# Shaping a nanobody against a bacterial DsbA-like protein

The starting design is a 117-residue nanobody, modelled with all three of its binding loops (CDRs) against a bacterial DsbA-like thioredoxin domain-containing protein. Every structure and binding outcome here is a computational prediction, not a measurement.

Target sequence: MLRVVVYGDFNCPYSCLASSRVDVLLNAGSAQVEWRAVEHDLTIPATGQAVSGDLEVTLDREITEIRSLLRPGERFPIRRPPLRPNTRSAILAFAAAAPEHSDELRRALFAALWFDGRDTGARTVLDELGAPVTDHDPAGVAGAWRDAWLGLERVLVPMLVLPDGYVSRGLGALARLADLADLAPPSRDPA

Starting nanobody: QVQLQESGGGLVQAGGSLRLSCKASGIISDFYFTTWYRQAPGKERELVALINMFGNTYTVDSVKGRFTISRDNVQNTVYLEMNNLKPEDTAVYYCNAEYEYRDVDYWGQGTQVTVSS

Co-folded model of the target and the binder:
Amino acid sequence: MLRVVVYGDFNCPYSCLASSRVDVLLNAGSAQVEWRAVEHDLTIPATGQAVSGDLEVTLDREITEIRSLLRPGERFPIRRPPLRPNTRSAILAFAAAAPEHSDELRRALFAALWFDGRDTGARTVLDELGAPVTDHDPAGVAGAWRDAWLGLERVLVPMLVLPDGYVSRGLGALARLADLADLAPPSRDPA
Amino acid sequence: QVQLQESGGGLVQAGGSLRLSCKASGIISDFYFTTWYRQAPGKERELVALINMFGNTYTVDSVKGRFTISRDNVQNTVYLEMNNLKPEDTAVYYCNAEYEYRDVDYWGQGTQVTVSS
């Protein structure tokens, strides 16, 4: 059984695509995936960041790029959310979740933002998702994820770590996940 | 290939001020993050402050209120204004520029800051 680790952030649309591909891999029953949530942009205020101006343009460009990265037959209908949340509380809640519920919570957190446009930085939203909301890291799980992530030298999100220690990063992690999930190869684009 | 050049370091008395500069050979606002790190002798490199492409900033608690990061897109330069310097701030300061989701970043060579008591 293949065992991999994926680092991602809930406010990152590329991490959201990684999460979708992880689900394909898990549903095939051929791999175990440990999702480790990390905060990749520390500059986001606790109340989040309204999506307007340059952030709106950047998110539209990123969503367009993500659509160009989809494999034939792959569906990923995310929408630009109205707010870019601070993910500290979501990460702490995810780290506190029981292991048997972590895949379900991961899907819910990404969907709440990227399909439903909800502020996953708000306590009320996390409560509605059934997340174990906390203001601390009682078992040190989120801290351990962050320390391990920072220890991978060149850090970003998403990142994929294979059992032999090989690390795929960013767009490379997305491509590797697609291949591991046995998605159709990329379309050849004629000139 | 982007090159980063730090400057503005030196020897300063405790309570003094310095401004570090990180000048890029390319367009600095094309990077999602530009970050100041520091490394004291015998210690791990640590994050000090960062600025994202939208101008939002983060400064670690140990220097919050004393250090300010800013960016000049015309000069392609990121600054670290350091006030009320303490001996504990003595380190080599490094500038890093990176994309958000691309596996590419760049480092400068570092500039020494020494704060005497």

Numbering is sequential along each chain, without an antibody scheme. In CDR1, Tyr32 hydrogen-bonds to the target's Asp41 and Arg84, and Phe33 rests against that aspartate. In CDR2, Asn52 hydrogen-bonds to target Asp41 and Thr43, while the binder's Leu50, Asn56 and Tyr58 gather around that threonine. Its Phe54 lies against a target helix.

In CDR3, Glu100 forms a salt bridge with target Arg84, Arg102 with target Glu65, and both Asp103 and Asp105 with target Arg154. The binder's Tyr101 reaches the target's Cys12 and Tyr14.

Each step makes substitutions in the best design so far, called the parent.

## Step 1: F54I/T57S

Would F54I/T57S make this nanobody a worse or a better binder? Better, the prediction says.

The binder's Phe54 lay against target Asp54, Leu55 and Thr58. Ile54 keeps the leucine and adds target Gln49, while Ser57 only grazes target Thr43, as Thr57 did. The binder's Met53 and Asn56 also pick up target Asp54 and Pro45, respectively. A compact hydrophobic side chain may fit the helix better, but neither substitution is tested alone. Both carry forward.

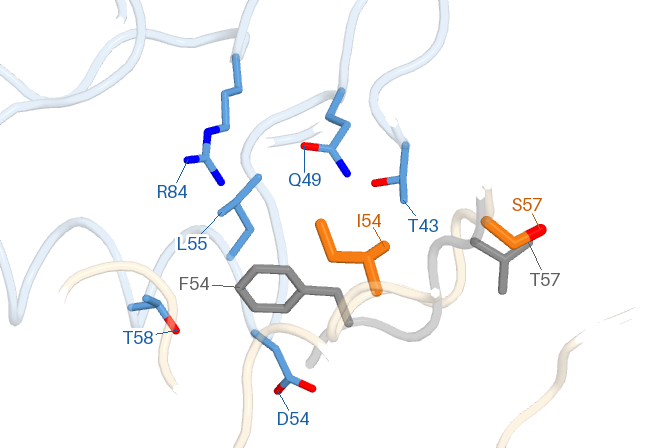
F54I/T57S near target Thr43, Gln49 and Leu55, with old side chains in gray, new ones in orange and target residues in blue. The close-ups each come from a single predicted structure, whose polar contacts are dashed; the text goes by what most predictions agree on, which may be fewer bonds.

## Step 2: N56V/D103Q

Does N56V/D103Q strengthen the nanobody's hold on the target? No, predicted binding gets much weaker.

In the parent, Asn56 touches target Thr43 and Pro45, and Asp103 forms a salt bridge and a backbone hydrogen bond with target Arg154. The variant cannot be placed reliably. Neutral glutamine cannot form a salt bridge, a plausible cost, though the valine may contribute too.

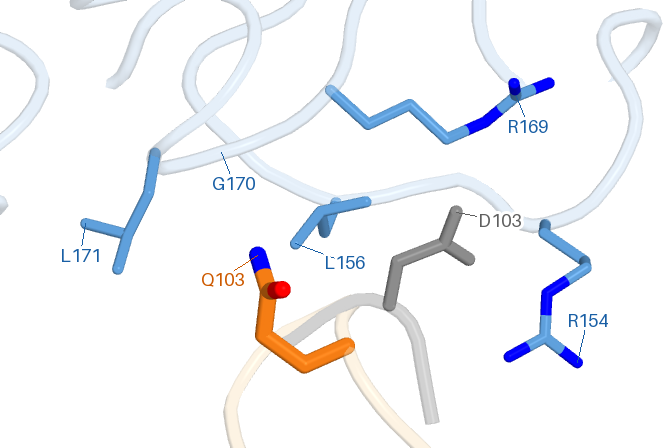
D103Q, laid onto the parent's pose, near target Arg154 and Arg169.

## Step 3: Y101V

Would swapping the parent for the Y101V variant improve our binder? Yes, it is a predicted improvement.

The binder's Tyr101 touched target Cys12, Pro13, Tyr14, Glu62 and Val157, and hydrogen-bonded to target His40 and Arg84. Val101 keeps only Tyr14 among these, but meets target Gly170 and Leu171 and makes a backbone-to-backbone hydrogen bond with the leucine. Nearby, the binder's Glu100 loses its hydrogen bond to target His40 and settles against Tyr14.

A small, branched side chain may let the loop sit more comfortably, even with fewer contacts. Val101 joins the parent.

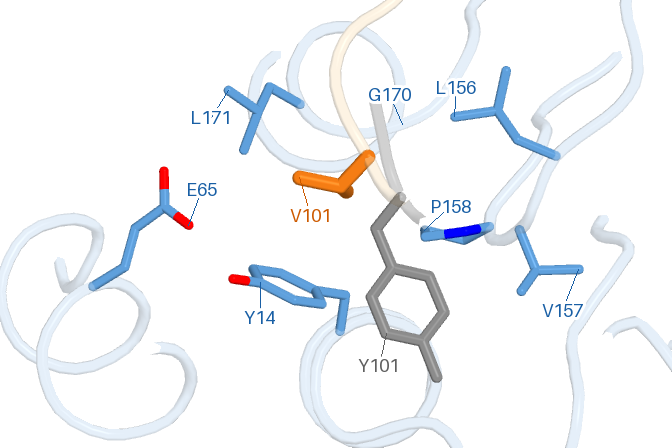
Y101V near target Tyr14, Val157, Gly170 and Leu171.

## Step 4: V101H/D103Q

What is the net effect of V101H/D103Q on binding? A large predicted loss.

No dependable pose emerges. Histidine puts a polar ring where the binder's Val101 met target Tyr14 and Leu171, and glutamine again removes the charge facing target Arg154. Either could be responsible.

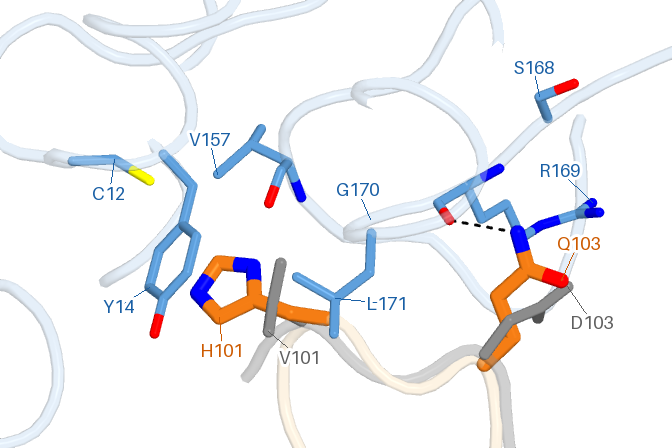
V101H/D103Q near target Tyr14, Arg169 and Leu171.

## Step 5: S57E/Y58W

True or false: S57E/Y58W would cost the nanobody some binding. True, and the predicted cost is large.

The binder's Tyr58 lay against target Leu42 and Thr43, with Ser57 brushing the latter. Neither Glu57 nor Trp58 keeps a stable contact. The pose shifts, and the binder's Tyr32 loses its hydrogen bond to target Asp41. The larger ring or the added charge may disturb the seating of CDR2.

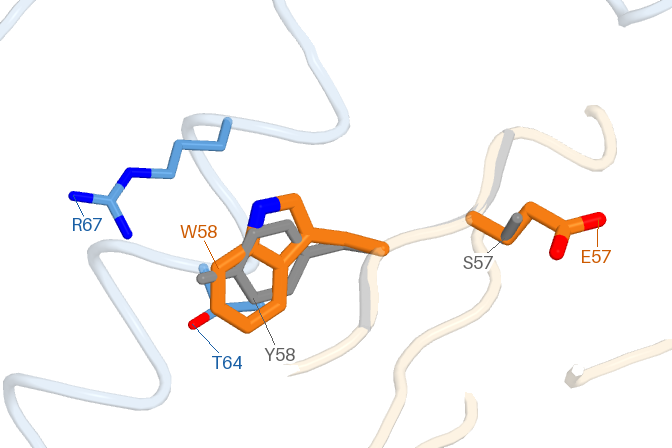
S57E/Y58W near target Thr64 and Arg67, with the parent laid onto the new pose.

## Step 6: Y32D

Hypothetically, would Y32D make binding worse or better? Far worse, according to the model.

The binder's Tyr32 hydrogen-bonded to both Asp41 and Arg84 of the target, and this single change leaves the pose uncertain. Aspartate is probably too short to bridge them, and it brings a negative charge toward an already negative Asp41.

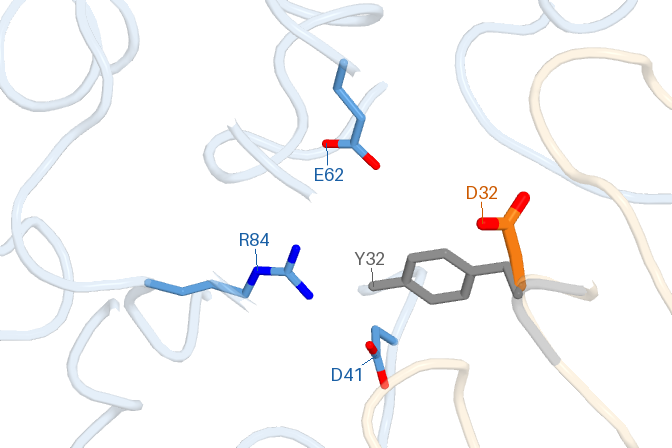
Y32D, laid onto the parent's pose, near target Asp41, Glu62 and Arg84.

## Step 7: Y32D/V101F

Does Y32D/V101F tighten the nanobody's grip? No, the modelled grip is far weaker.

The nanobody adopts a different pose, with Asp32 touching target Leu171 instead of Asp41 and Arg84. Its Phe101 retains valine's neighbours and adds target Leu156, but loses the backbone hydrogen bond. Since Y32D is damaging alone, this says little about phenylalanine.

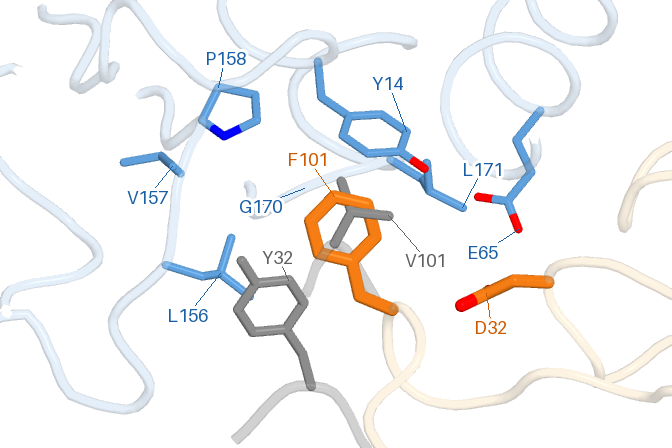
Y32D/V101F, with target Tyr14, Leu156, Gly170 and Leu171 drawn.

## Step 8: N52K/S57Y

Would trading the parent for N52K/S57Y give us a better binder? No, the prediction is a major setback.

The model finds no convincing placement. Lysine might seem a good partner for target Asp41, but it is probably too long to reproduce the hydrogen bonds from the binder's Asn52 to that residue and Thr43. Tyr57 adds bulk where serine hardly reached the target, so the blame cannot be divided.

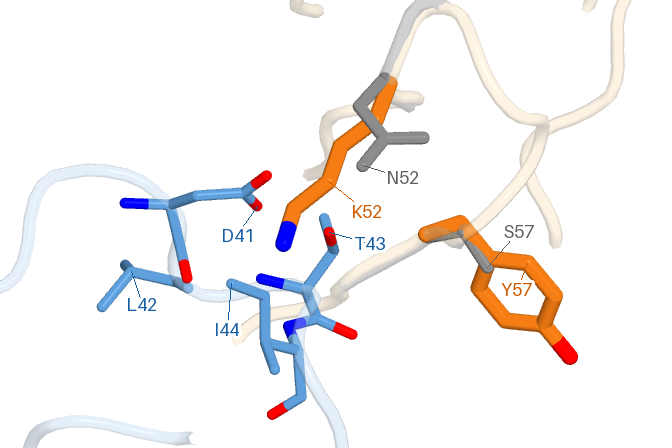
N52K/S57Y, laid onto the parent's pose, near target Asp41, Leu42 and Thr43.

## Step 9: E100R/V101Y

How does binding change overall with E100R/V101Y? It is predicted to fall sharply.

The binder's Glu100 touched target Tyr14 and sat near the like-charged Glu62. Arg100 meets target His40 and lands near Arg84, exchanging one possible repulsion for another. The binder's Asn52 and Asn56 lose hydrogen bonds to target Asp41 and Gln49, respectively.

Tyr101 regains much of its earlier contact and keeps the backbone bond to target Leu171. That bond is therefore not unique to valine, nor enough to rescue this pair.

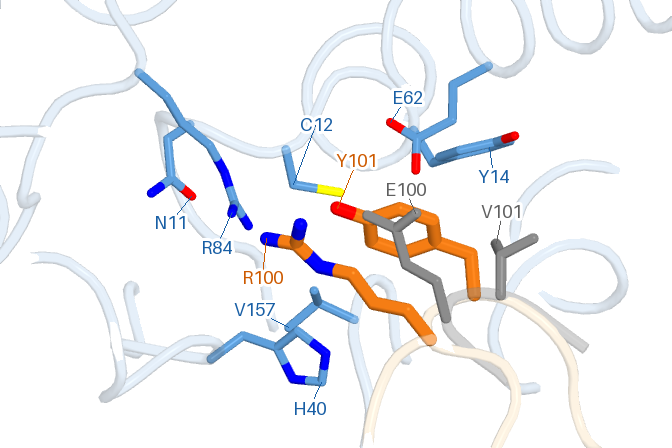
E100R/V101Y near target Tyr14, His40, Glu62 and Arg84.

## Step 10: F33L/D103G

True or false: F33L/D103G gives up some binding. True, a great deal in the prediction.

The variant has no trustworthy pose. Leucine removes the binder's ring from beside target Asp41, while glycine removes the side chain that engaged target Arg154 and Arg169 and may loosen CDR3. Their effects cannot be separated.

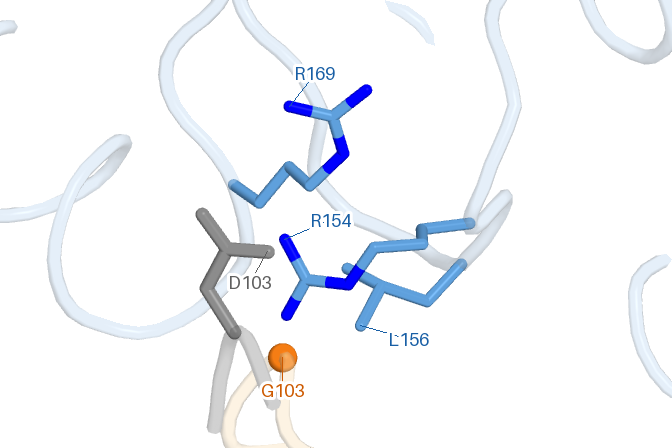
D103G near target Arg154, Leu156 and Arg169.

## Step 11: I54S/Y58F

Would I54S/Y58F leave the nanobody binding worse or better? Much worse, as computed.

Its position on the target becomes uncertain. Small, polar serine probably cannot cover target Asp54 and Leu55 as Ile54 did. Phe58 keeps the ring that met target Leu42 and Thr43, so it looks the milder change, but it is not tested alone.

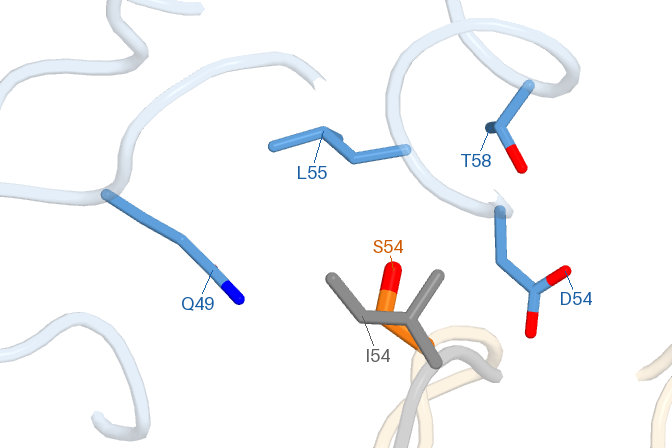
I54S, laid onto the parent's pose, near target Asp54, Leu55 and Thr58.

## Step 12: S57P/Y58G

Does S57P/Y58G strengthen the interaction? No, it is expected to weaken greatly.

No reliable complex is found. Glycine removes the binder's ring from target Leu42 and Thr43. Proline restricts the backbone right beside this newly flexible position, so the strand may also change shape.

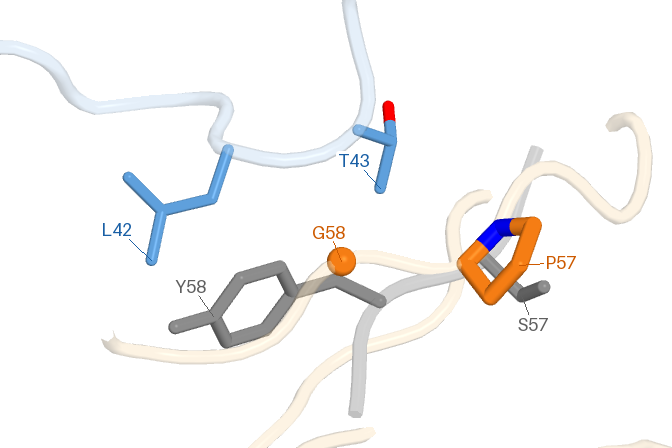
S57P/Y58G near target Leu42 and Thr43.

## Step 13: N52F

Would replacing the parent with N52F be an improvement? No, it is a severe predicted setback.

This substitution alone leaves the model unable to settle on a pose. Phenylalanine's side chain cannot make Asn52's hydrogen bonds to target Asp41 and Thr43, and may crowd them. Together with the lysine variant, this suggests that the position needs a short, polar residue.

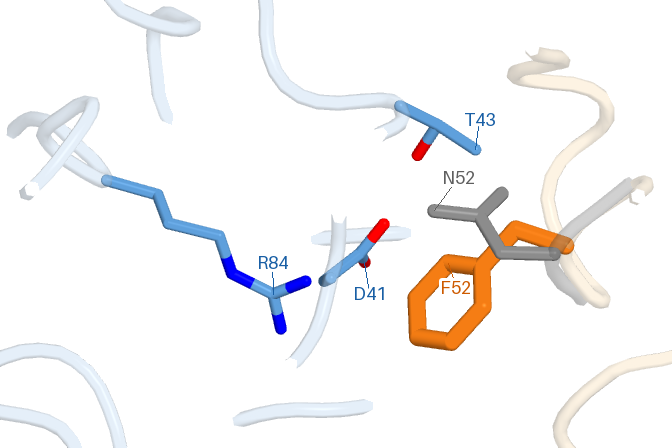
N52F, laid onto the parent's pose, near target Asp41, Thr43 and Arg84.

## Step 14: Y58R/D103V

What is the net result of Y58R/D103V? A heavy loss of predicted binding.

The variant's placement is unresolved. Flexible, charged arginine replaces the ring against target Leu42 and Thr43, and valine cannot pair with target Arg154. Two separate patches change at once, and either may explain the result.

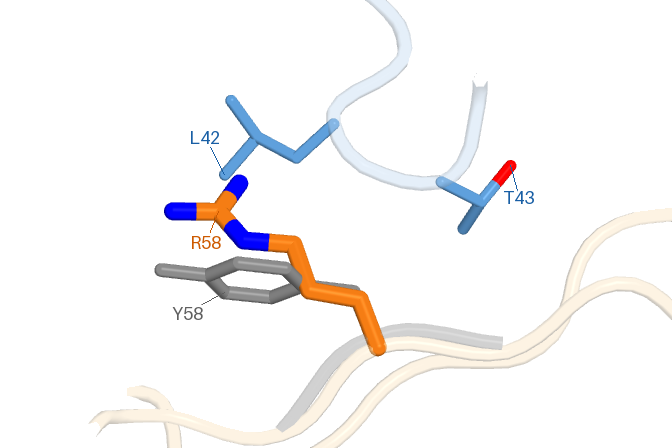
Y58R, laid onto the parent's pose, near target Leu42 and Thr43.

## Step 15: Y32R

True or false: Y32R would cost the nanobody binding. True, predicted binding drops, though less than with Y32D.

The binder's Arg32 forms a salt bridge with target Asp41 and a hydrogen bond to target His40. However, it sits near the positive Arg84, to which tyrosine hydrogen-bonded. Between opposite charges on the target, a neutral hydroxyl appears to serve better than a charge of either sign.

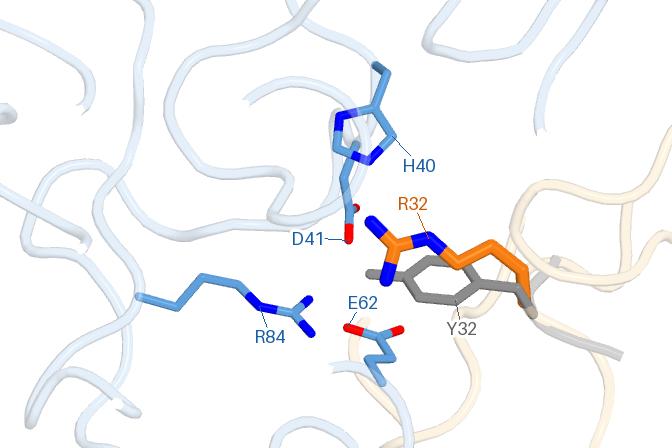
Y32R near target His40, Asp41, Glu62 and Arg84.

## Step 16: I54F/D103Y

Would I54F/D103Y make for a worse or a better binder? A far worse one, the model predicts.

No pose is well supported. Phenylalanine returns to the position facing target Leu55, and tyrosine removes the salt bridge to target Arg154. The starting design had a defined pose with Phe54, so suspicion falls more on Tyr103, although that remains an inference.

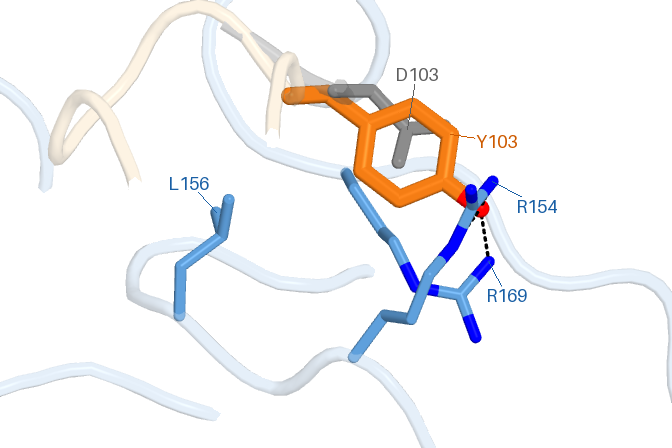
D103Y near target Arg154, Leu156 and Arg169.

## Step 17: T34I/M53I

Does T34I/M53I strengthen the nanobody's hold? Yes, predicted binding improves.

Neither Thr34 nor Ile34 of the binder makes a lasting target contact. Its Met53 lay against target Thr58, whereas Ile53 only skims Thr58 and Arg61. The binder's Glu100 gains contact with target Glu62, despite their like charges.

These contacts do not explain the gain. The isoleucines might help the loops hold their shape, but neither is tested alone. Both are kept.

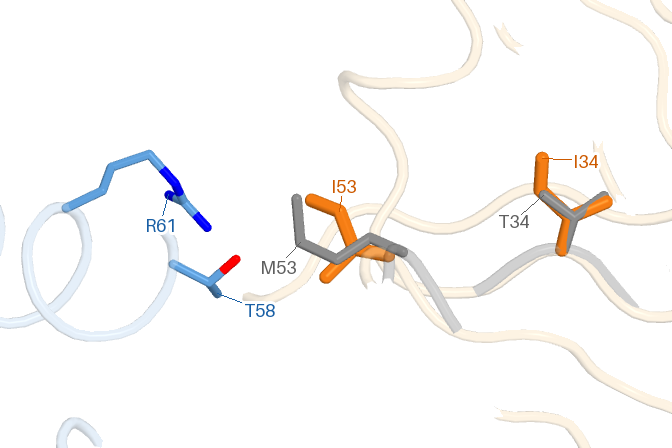
T34I/M53I, with target Thr58 and Arg61 drawn.

## What the predictions favor for this target

The best design combines T34I, M53I, F54I, T57S and Y101V. It has a confidently modelled interface and is predicted to bind far better than the starting nanobody.

Final nanobody: QVQLQESGGGLVQAGGSLRLSCKASGIISDFYFITWYRQAPGKERELVALINIIGNSYTVDSVKGRFTISRDNVQNTVYLEMNNLKPEDTAVYYCNAEYEVRDVDYWGQGTQVTVSS

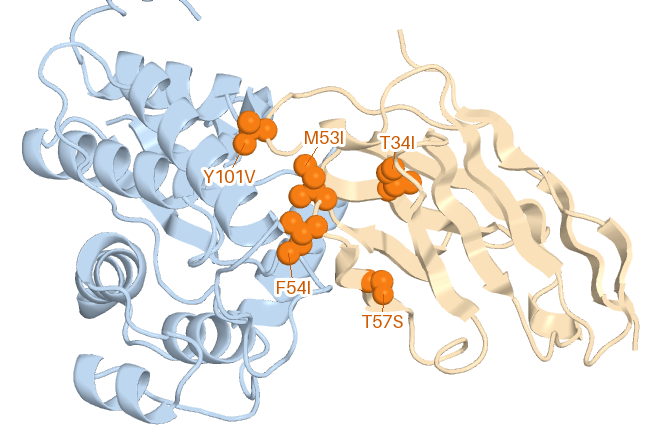
The whole final complex, with the target in pale blue, the binder in pale orange and side chains that differ from the start as orange spheres.

Around the target's Asp41, Thr43 and Arg84, the predictions favor neutral hydrogen-bonding side chains. The binder's Asn52 bonds to the first two, and its Tyr32 bonds to the arginine in the final model. Single substitutions support both choices. Phe33, Leu50 and Tyr58 of the binder cover the same target loop, while its Asn56 bonds to target Gln49.

Compact hydrophobic residues are favored at binder position 101, where valine meets target Tyr14, Gly170 and Leu171, and more tentatively at 54, where isoleucine meets target Leu55.

Facing target Arg154, the predictions favor keeping Asp103 and its salt bridge, with Asp105 alongside. Every variant lacking Asp103 fares far worse, although each also carries a second substitution. The same caveat applies to Tyr58.

The changes to avoid, on this computed evidence, are a charge of either sign at binder position 32, a long or bulky side chain at 52, and probably the loss of the acid at 103 or the tyrosine at 58.